Side-chain chemistry of a minibinder against a Nocardia recombinase family protein

The site on this Nocardia recombinase family protein posed a problem of mixed chemistry. Its helices and loops set leucine, valine and tryptophan among charged and polar groups, so a binder had to cover greasy surface while accommodating neighbours that favor water or hydrogen bonds. All structures and binding outcomes described here came from computation, and none was measured.

Target sequence, possibly a single domain: MTSTGQATAIGYLRSDKSADPDRDEQIIRELAAGAGYRLAEIYTPGEEIEPGPTLWLLEKIHSHKAAAVIIADNDQLPVDKRLAITNVCSIVSPLETVAGHVQYPGG

Starting 66-residue minibinder: SESYVKSFFKYIADILKKLQPDVDIVIEVDLDNNELTIKVEGEPSDIVKDLIKELREFFKEKYGKN

The minibinder met the site with two helices and served as the first lead. Each mutant was built from the current lead and compared with it, and every substitution was in the binder.

1. Leu19 to Arg replaced a first-helix residue that rested against target Leu83 and Ala84. Predicted binding was greatly reduced, and no reliable complex emerged. A long, charged side chain probably suited this small nonpolar patch poorly.

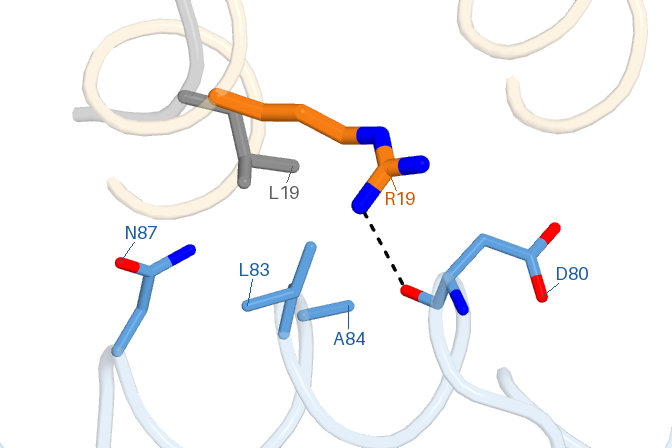
Leu19 to Arg near target Leu83 and Ala84, with the old side chain gray, the new one orange and target residues blue. These views use one predicted model apiece and draw its polar contacts as dashes; the text counts only contacts that most of the models share.

2. Lys18 to Arg changed the adjacent position, which lay against target Asn87. Predicted binding was improved, and this mutant became the current lead. Arginine hydrogen-bonded to both the side chain and backbone of Asn87, probably because its guanidinium group offers a wider spread of donors than lysine's amine.

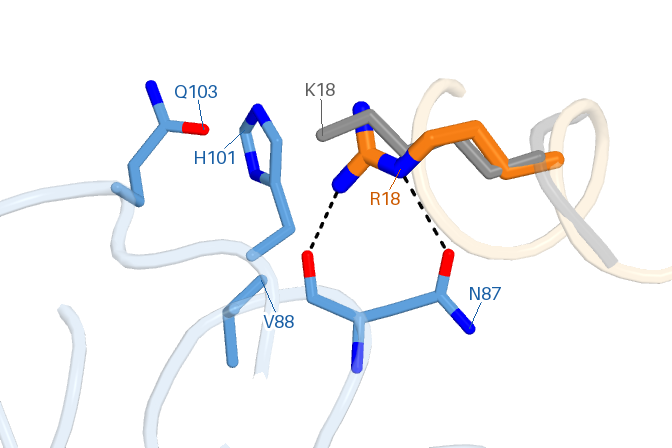
Lys18 to Arg near target Asn87, His101 and Gln103.

3. Phe8 to Ile was paired with Leu55 to Met. Phe8 had touched target Glu59 and His62, while the binder's second-helix Leu55 grazed the target's own Leu55. The modelled interaction got much weaker. Ile8 kept those partners and Met55 made firmer contact, but binder Glu54 lost its salt bridge to target Lys81, and other packing slipped. Altered shape may have shifted the helices, though neither substitution could be singled out.

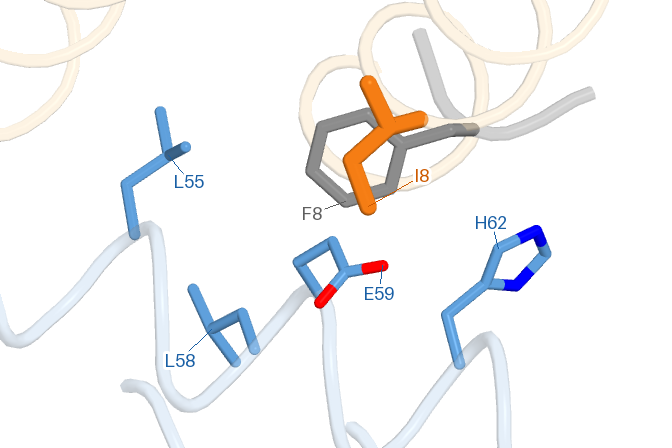
Phe8 to Ile near target Leu55, Glu59 and His62.

4. Phe8 to Ile returned with Ile15 to His and Glu54 to Ser. Besides Phe8's contacts, this involved Ile15's packing against target Leu58 and Val88, and Glu54's bonds to target Lys81 and the backbone of target Thr54 and Leu55. Predicted affinity was far lower, with no dependable binding geometry. Disturbing nonpolar packing and a polar anchor together was plausibly too costly.

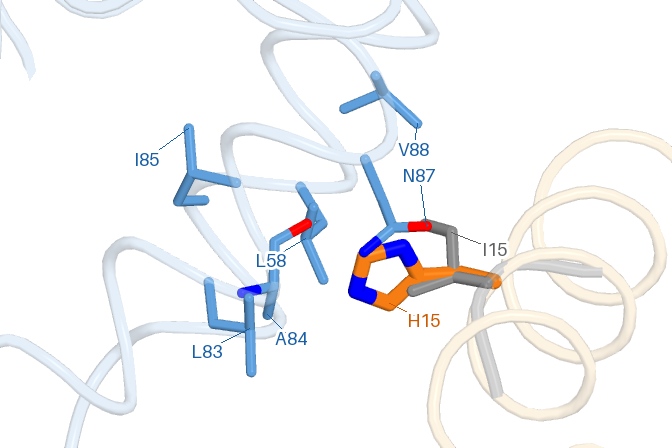
Ile15 to His, overlaid on the earlier design's pose, near target Leu58 and Val88.

5. Leu19 to Phe enlarged a side chain that touched target Ala84 and Asn87 in the current lead. It was predicted to impair binding. The ring also reached target Leu83, but hydrogen bonds from binder Arg18 to the Asn87 side chain and binder Glu54 to the target Thr54 backbone disappeared. Together with the arginine result, this suggested that both size and nonpolar character mattered here.

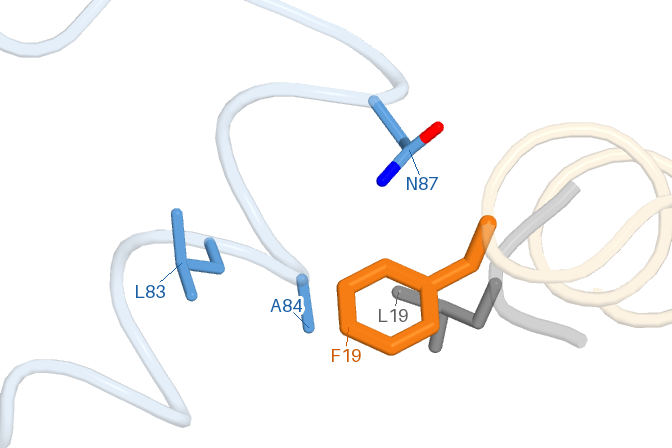
Leu19 to Phe near target Leu83, Ala84 and Asn87.

6. Glu54 to Ser, Glu57 to Asp and Phe58 to His all fell on the second helix. Glu54 had bonded to the target's backbone and Lys81, Glu57 had touched target Pro51, and Phe58 had covered target Leu55, Trp56 and Glu59. The modelled interaction got weaker. Ser54 found a hydrogen bond to the Pro51 backbone, but Asp57 lost contact and His58 retained only Trp56. The smaller side chains probably left too much surface uncovered.

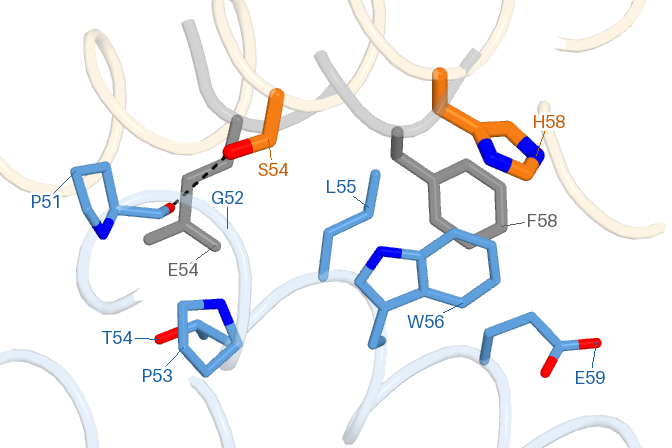
Glu54 to Ser and Phe58 to His near target Pro51, Leu55 and Trp56.

7. Tyr4 to Phe removed the hydroxyl from a first-helix ring that hydrogen-bonded to target Glu59 and leaned on His62 and Ser63. Predicted affinity was lower. Phenylalanine still touched these residues but could not donate to the carboxylate, making the missing hydrogen bond the likely cause.

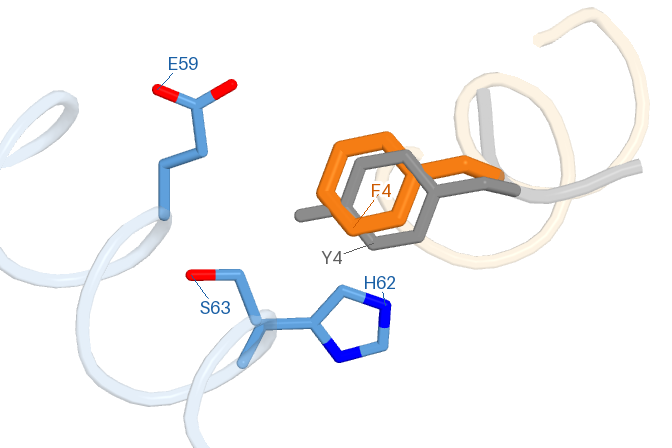
Tyr4 to Phe near target Glu59, His62 and Ser63.

8. Tyr11 to Ser came with Ile15 to Lys. Both original residues had contacted target Leu58 and Val88; Tyr11 also met His62 and Tyr104 and hydrogen-bonded to the Leu58 backbone. The pair was expected to reduce affinity sharply, and the model settled on no convincing complex. Removing a ring and adding charge probably spoiled a hydrophobic centre.

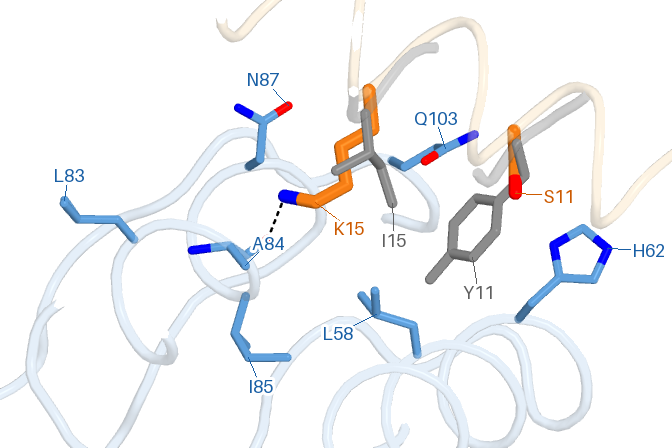
Tyr11 to Ser and Ile15 to Lys near target Leu58, His62 and Asn87.

9. Val5 to Ala accompanied Tyr11 to Phe. Val5 had no lasting target contact, whereas Tyr11 had the packing and backbone bond just described. Predicted affinity was higher, and both substitutions were carried forward. Phe11 kept the packing without the hydrogen bond, Ala5 stayed off the interface, and binder Arg18 traded its bond with the target Asn87 side chain for one with Gln103. A less polar ring may have suited the pocket, but neither substitution was tested alone.

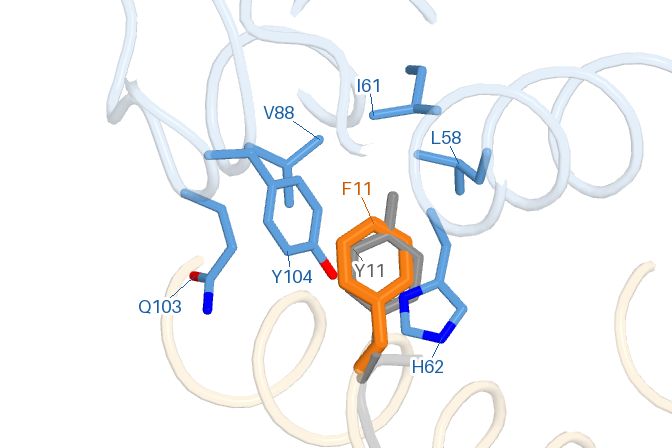
Tyr11 to Phe near target Leu58, His62, Val88 and Tyr104.

10. Tyr4 to Thr, Phe8 to Asp and Leu19 to Asn spanned the first helix. The aromatics had surrounded target Glu59 and His62, Phe8 also reaching target Leu55 and Leu58, while Leu19 touched Ala84 and Asn87. Predicted binding was severely reduced. Thr4 lost contact, Asn19 only brushed Asn87, and Asp8 put negative charge beside Glu59. Lost packing and repulsion probably acted together.

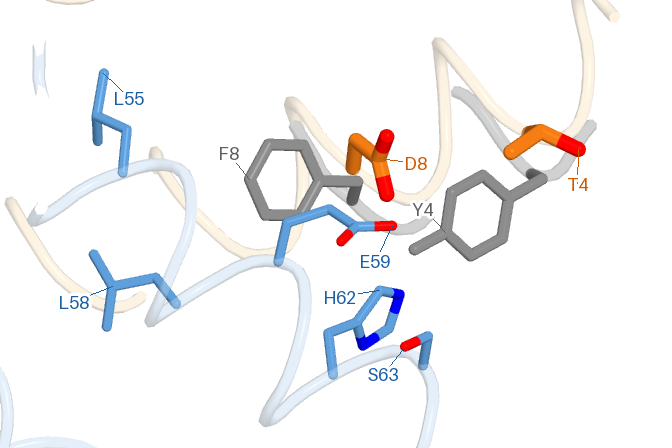
Phe8 to Asp and Tyr4 to Thr near target Glu59 and His62.

11. Phe11 to His altered the ring lying among target Leu58, His62, Val88 and Tyr104. The substitution was expected to reduce affinity. Histidine kept His62 and Val88 and reached Gln103 but left Leu58 and Tyr104, and binder Ser7 lost its hydrogen bond to His62. A smaller, more polar ring apparently filled the pocket less well.

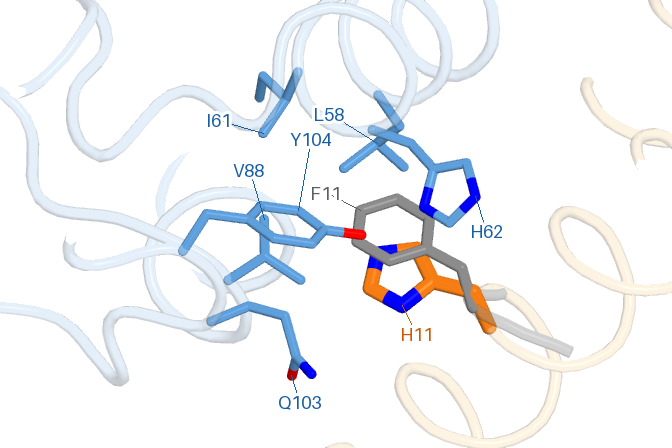
Phe11 to His near target Leu58, His62, Val88 and Tyr104.

12. Tyr4 to Val was combined with Leu51 to His. Tyr4 had bonded to target Glu59, and second-helix Leu51 had touched target Ala84. The modelled interaction became far weaker. Val4 made no lasting contact, while His51 stayed against Ala84. Losing the tyrosine probably contributed, as in mutant 7, and a polar ring beside alanine may have added to the cost.

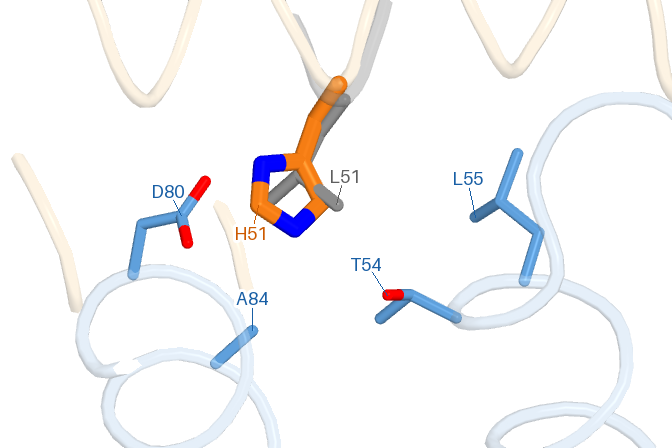
Leu51 to His near target Thr54, Asp80 and Ala84.

13. Arg18 to Asn and Phe58 to Leu shortened two side chains. Arg18 had hydrogen-bonded to target His101, Gln103 and the Asn87 backbone; Phe58 had covered target Leu55, Trp56 and Glu59. The combination was predicted to impair binding heavily. Asn18 bonded only to Asn87, and Leu58 of the binder no longer met Glu59. Reduced reach at either position could have been responsible.

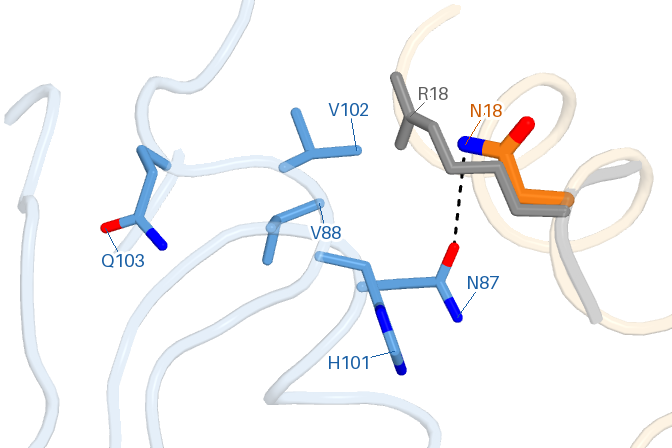
Arg18 to Asn near target Asn87, His101 and Gln103.

14. Asp24 to Lys, Ile47 to Leu and Glu61 to Ala came together. Asp24 lay on a strand without steady target contact; on the second helix, Ile47 touched target Asp80 and Glu61 touched target Trp56. Predicted binding was improved, and the current lead took on all three. Leu47 extended to target Lys81 and Leu83, Ala61 only skimmed Trp56, and Lys24 made no contact. Binder Arg18 shifted toward the target Asn87 side chain. Leucine's different branching may have fitted better, though its share was not isolated.

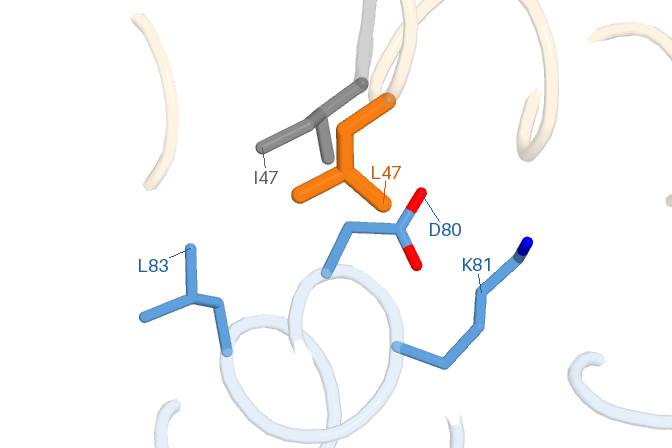
Ile47 to Leu near target Asp80, Lys81 and Leu83.

15. Leu55 to Glu changed the binder residue resting against target Leu55. Predicted affinity was much lower, and no trustworthy pose was found. Burying a carboxylate against leucine was the likely penalty.

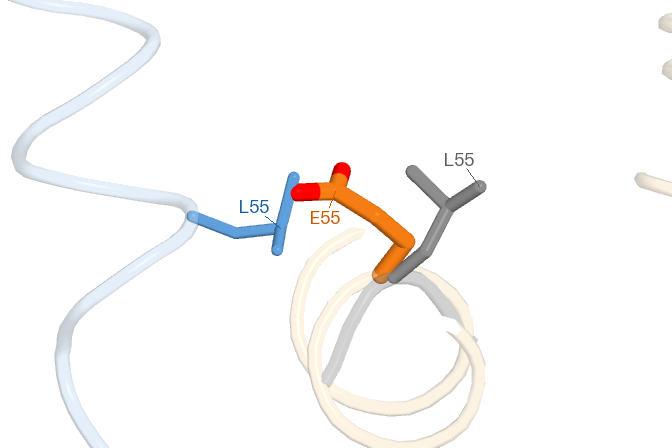
Binder Leu55 to Glu, overlaid on the earlier design's pose, near target Leu55.

16. Phe8 to Tyr joined Glu54 to Ala and Glu57 to His. Phe8 had contacted target Leu55, Glu59 and His62, Glu54 had hydrogen-bonded to target Thr54 and Leu55, and Glu57 had touched target Pro51. The modelled interaction got weaker. Tyr8 gained a hydrogen bond to the target Leu55 backbone and His57 stayed on Pro51, but Ala54 could not reproduce glutamate's bonds. That loss may have outweighed any gain.

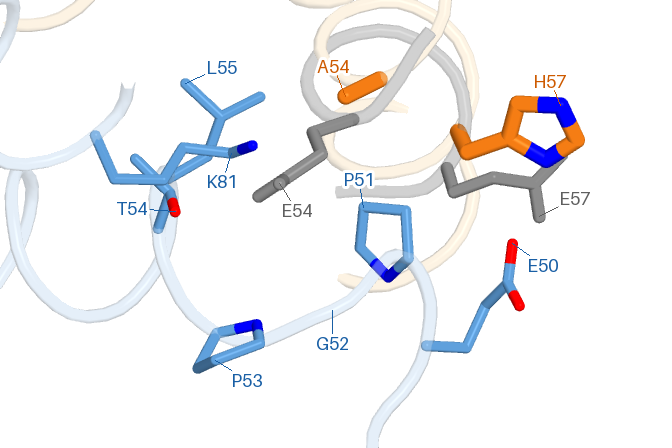
Glu54 to Ala and Glu57 to His near target Pro51, Thr54 and Leu55.

17. Ser7 to Tyr and Leu19 to Tyr replaced a hydrogen-bond partner of target His62 and the residue against target Leu83 and Ala84. Predicted binding was greatly reduced. Both tyrosines made only glancing contact, and Ser7's bond was gone. The rings were probably too bulky, consistent with phenylalanine at position 19.

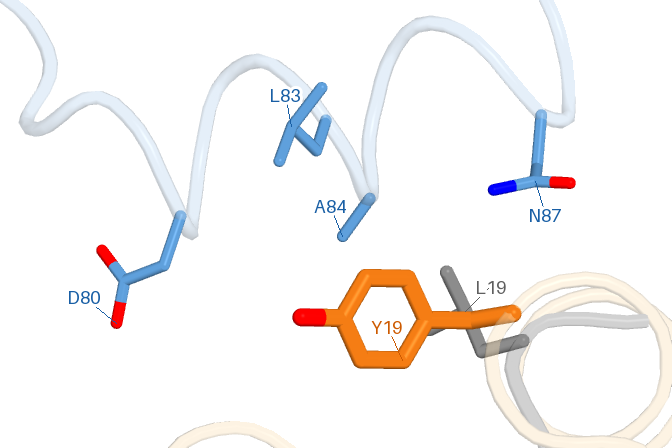
Leu19 to Tyr near target Leu83, Ala84 and Asn87.

The best design overall was mutant 14, carrying Val5 to Ala, Tyr11 to Phe, Lys18 to Arg, Asp24 to Lys, Ile47 to Leu and Glu61 to Ala. Its predicted binding was greatly improved over the start, and its interface was modelled with confidence.

Final sequence: SESYAKSFFKFIADILKRLQPDVKIVIEVDLDNNELTIKVEGEPSDLVKDLIKELREFFKAKYGKN

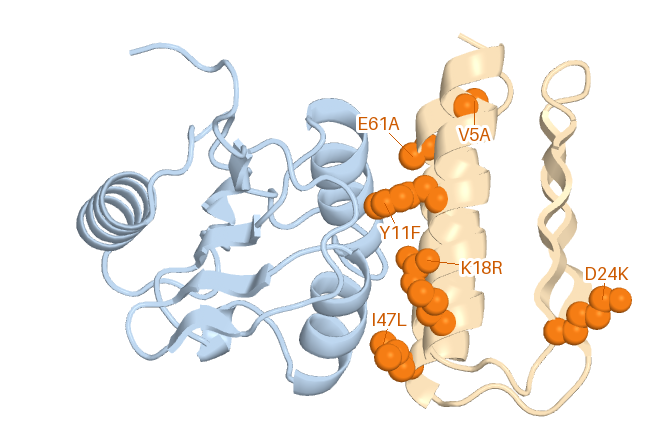
The final complex, with the target pale blue, the binder pale orange and side chains differing from the start as orange spheres.

The predictions favored a nonpolar core over target Leu55, Leu58, Leu83, Ala84 and Val88, supplied by binder Phe8, Phe11, Ile15, Leu19, Leu55 and Phe58. Around it, they favored hydrogen bonds from binder Tyr4 to target Glu59, Ser7 to target His62, Arg18 to target Asn87, and Glu54 to the backbone of target Thr54 and Leu55. Single substitutions supported the choices at 4, 11, 18, 19 and 55; the rest, including leucine at 47, rested on combined changes. The predictions argued against charged or strongly polar side chains in the core, aromatic bulk at 19, losing the hydroxyl at 4 and, less certainly, shortening the side chains at 18, 54 and 58.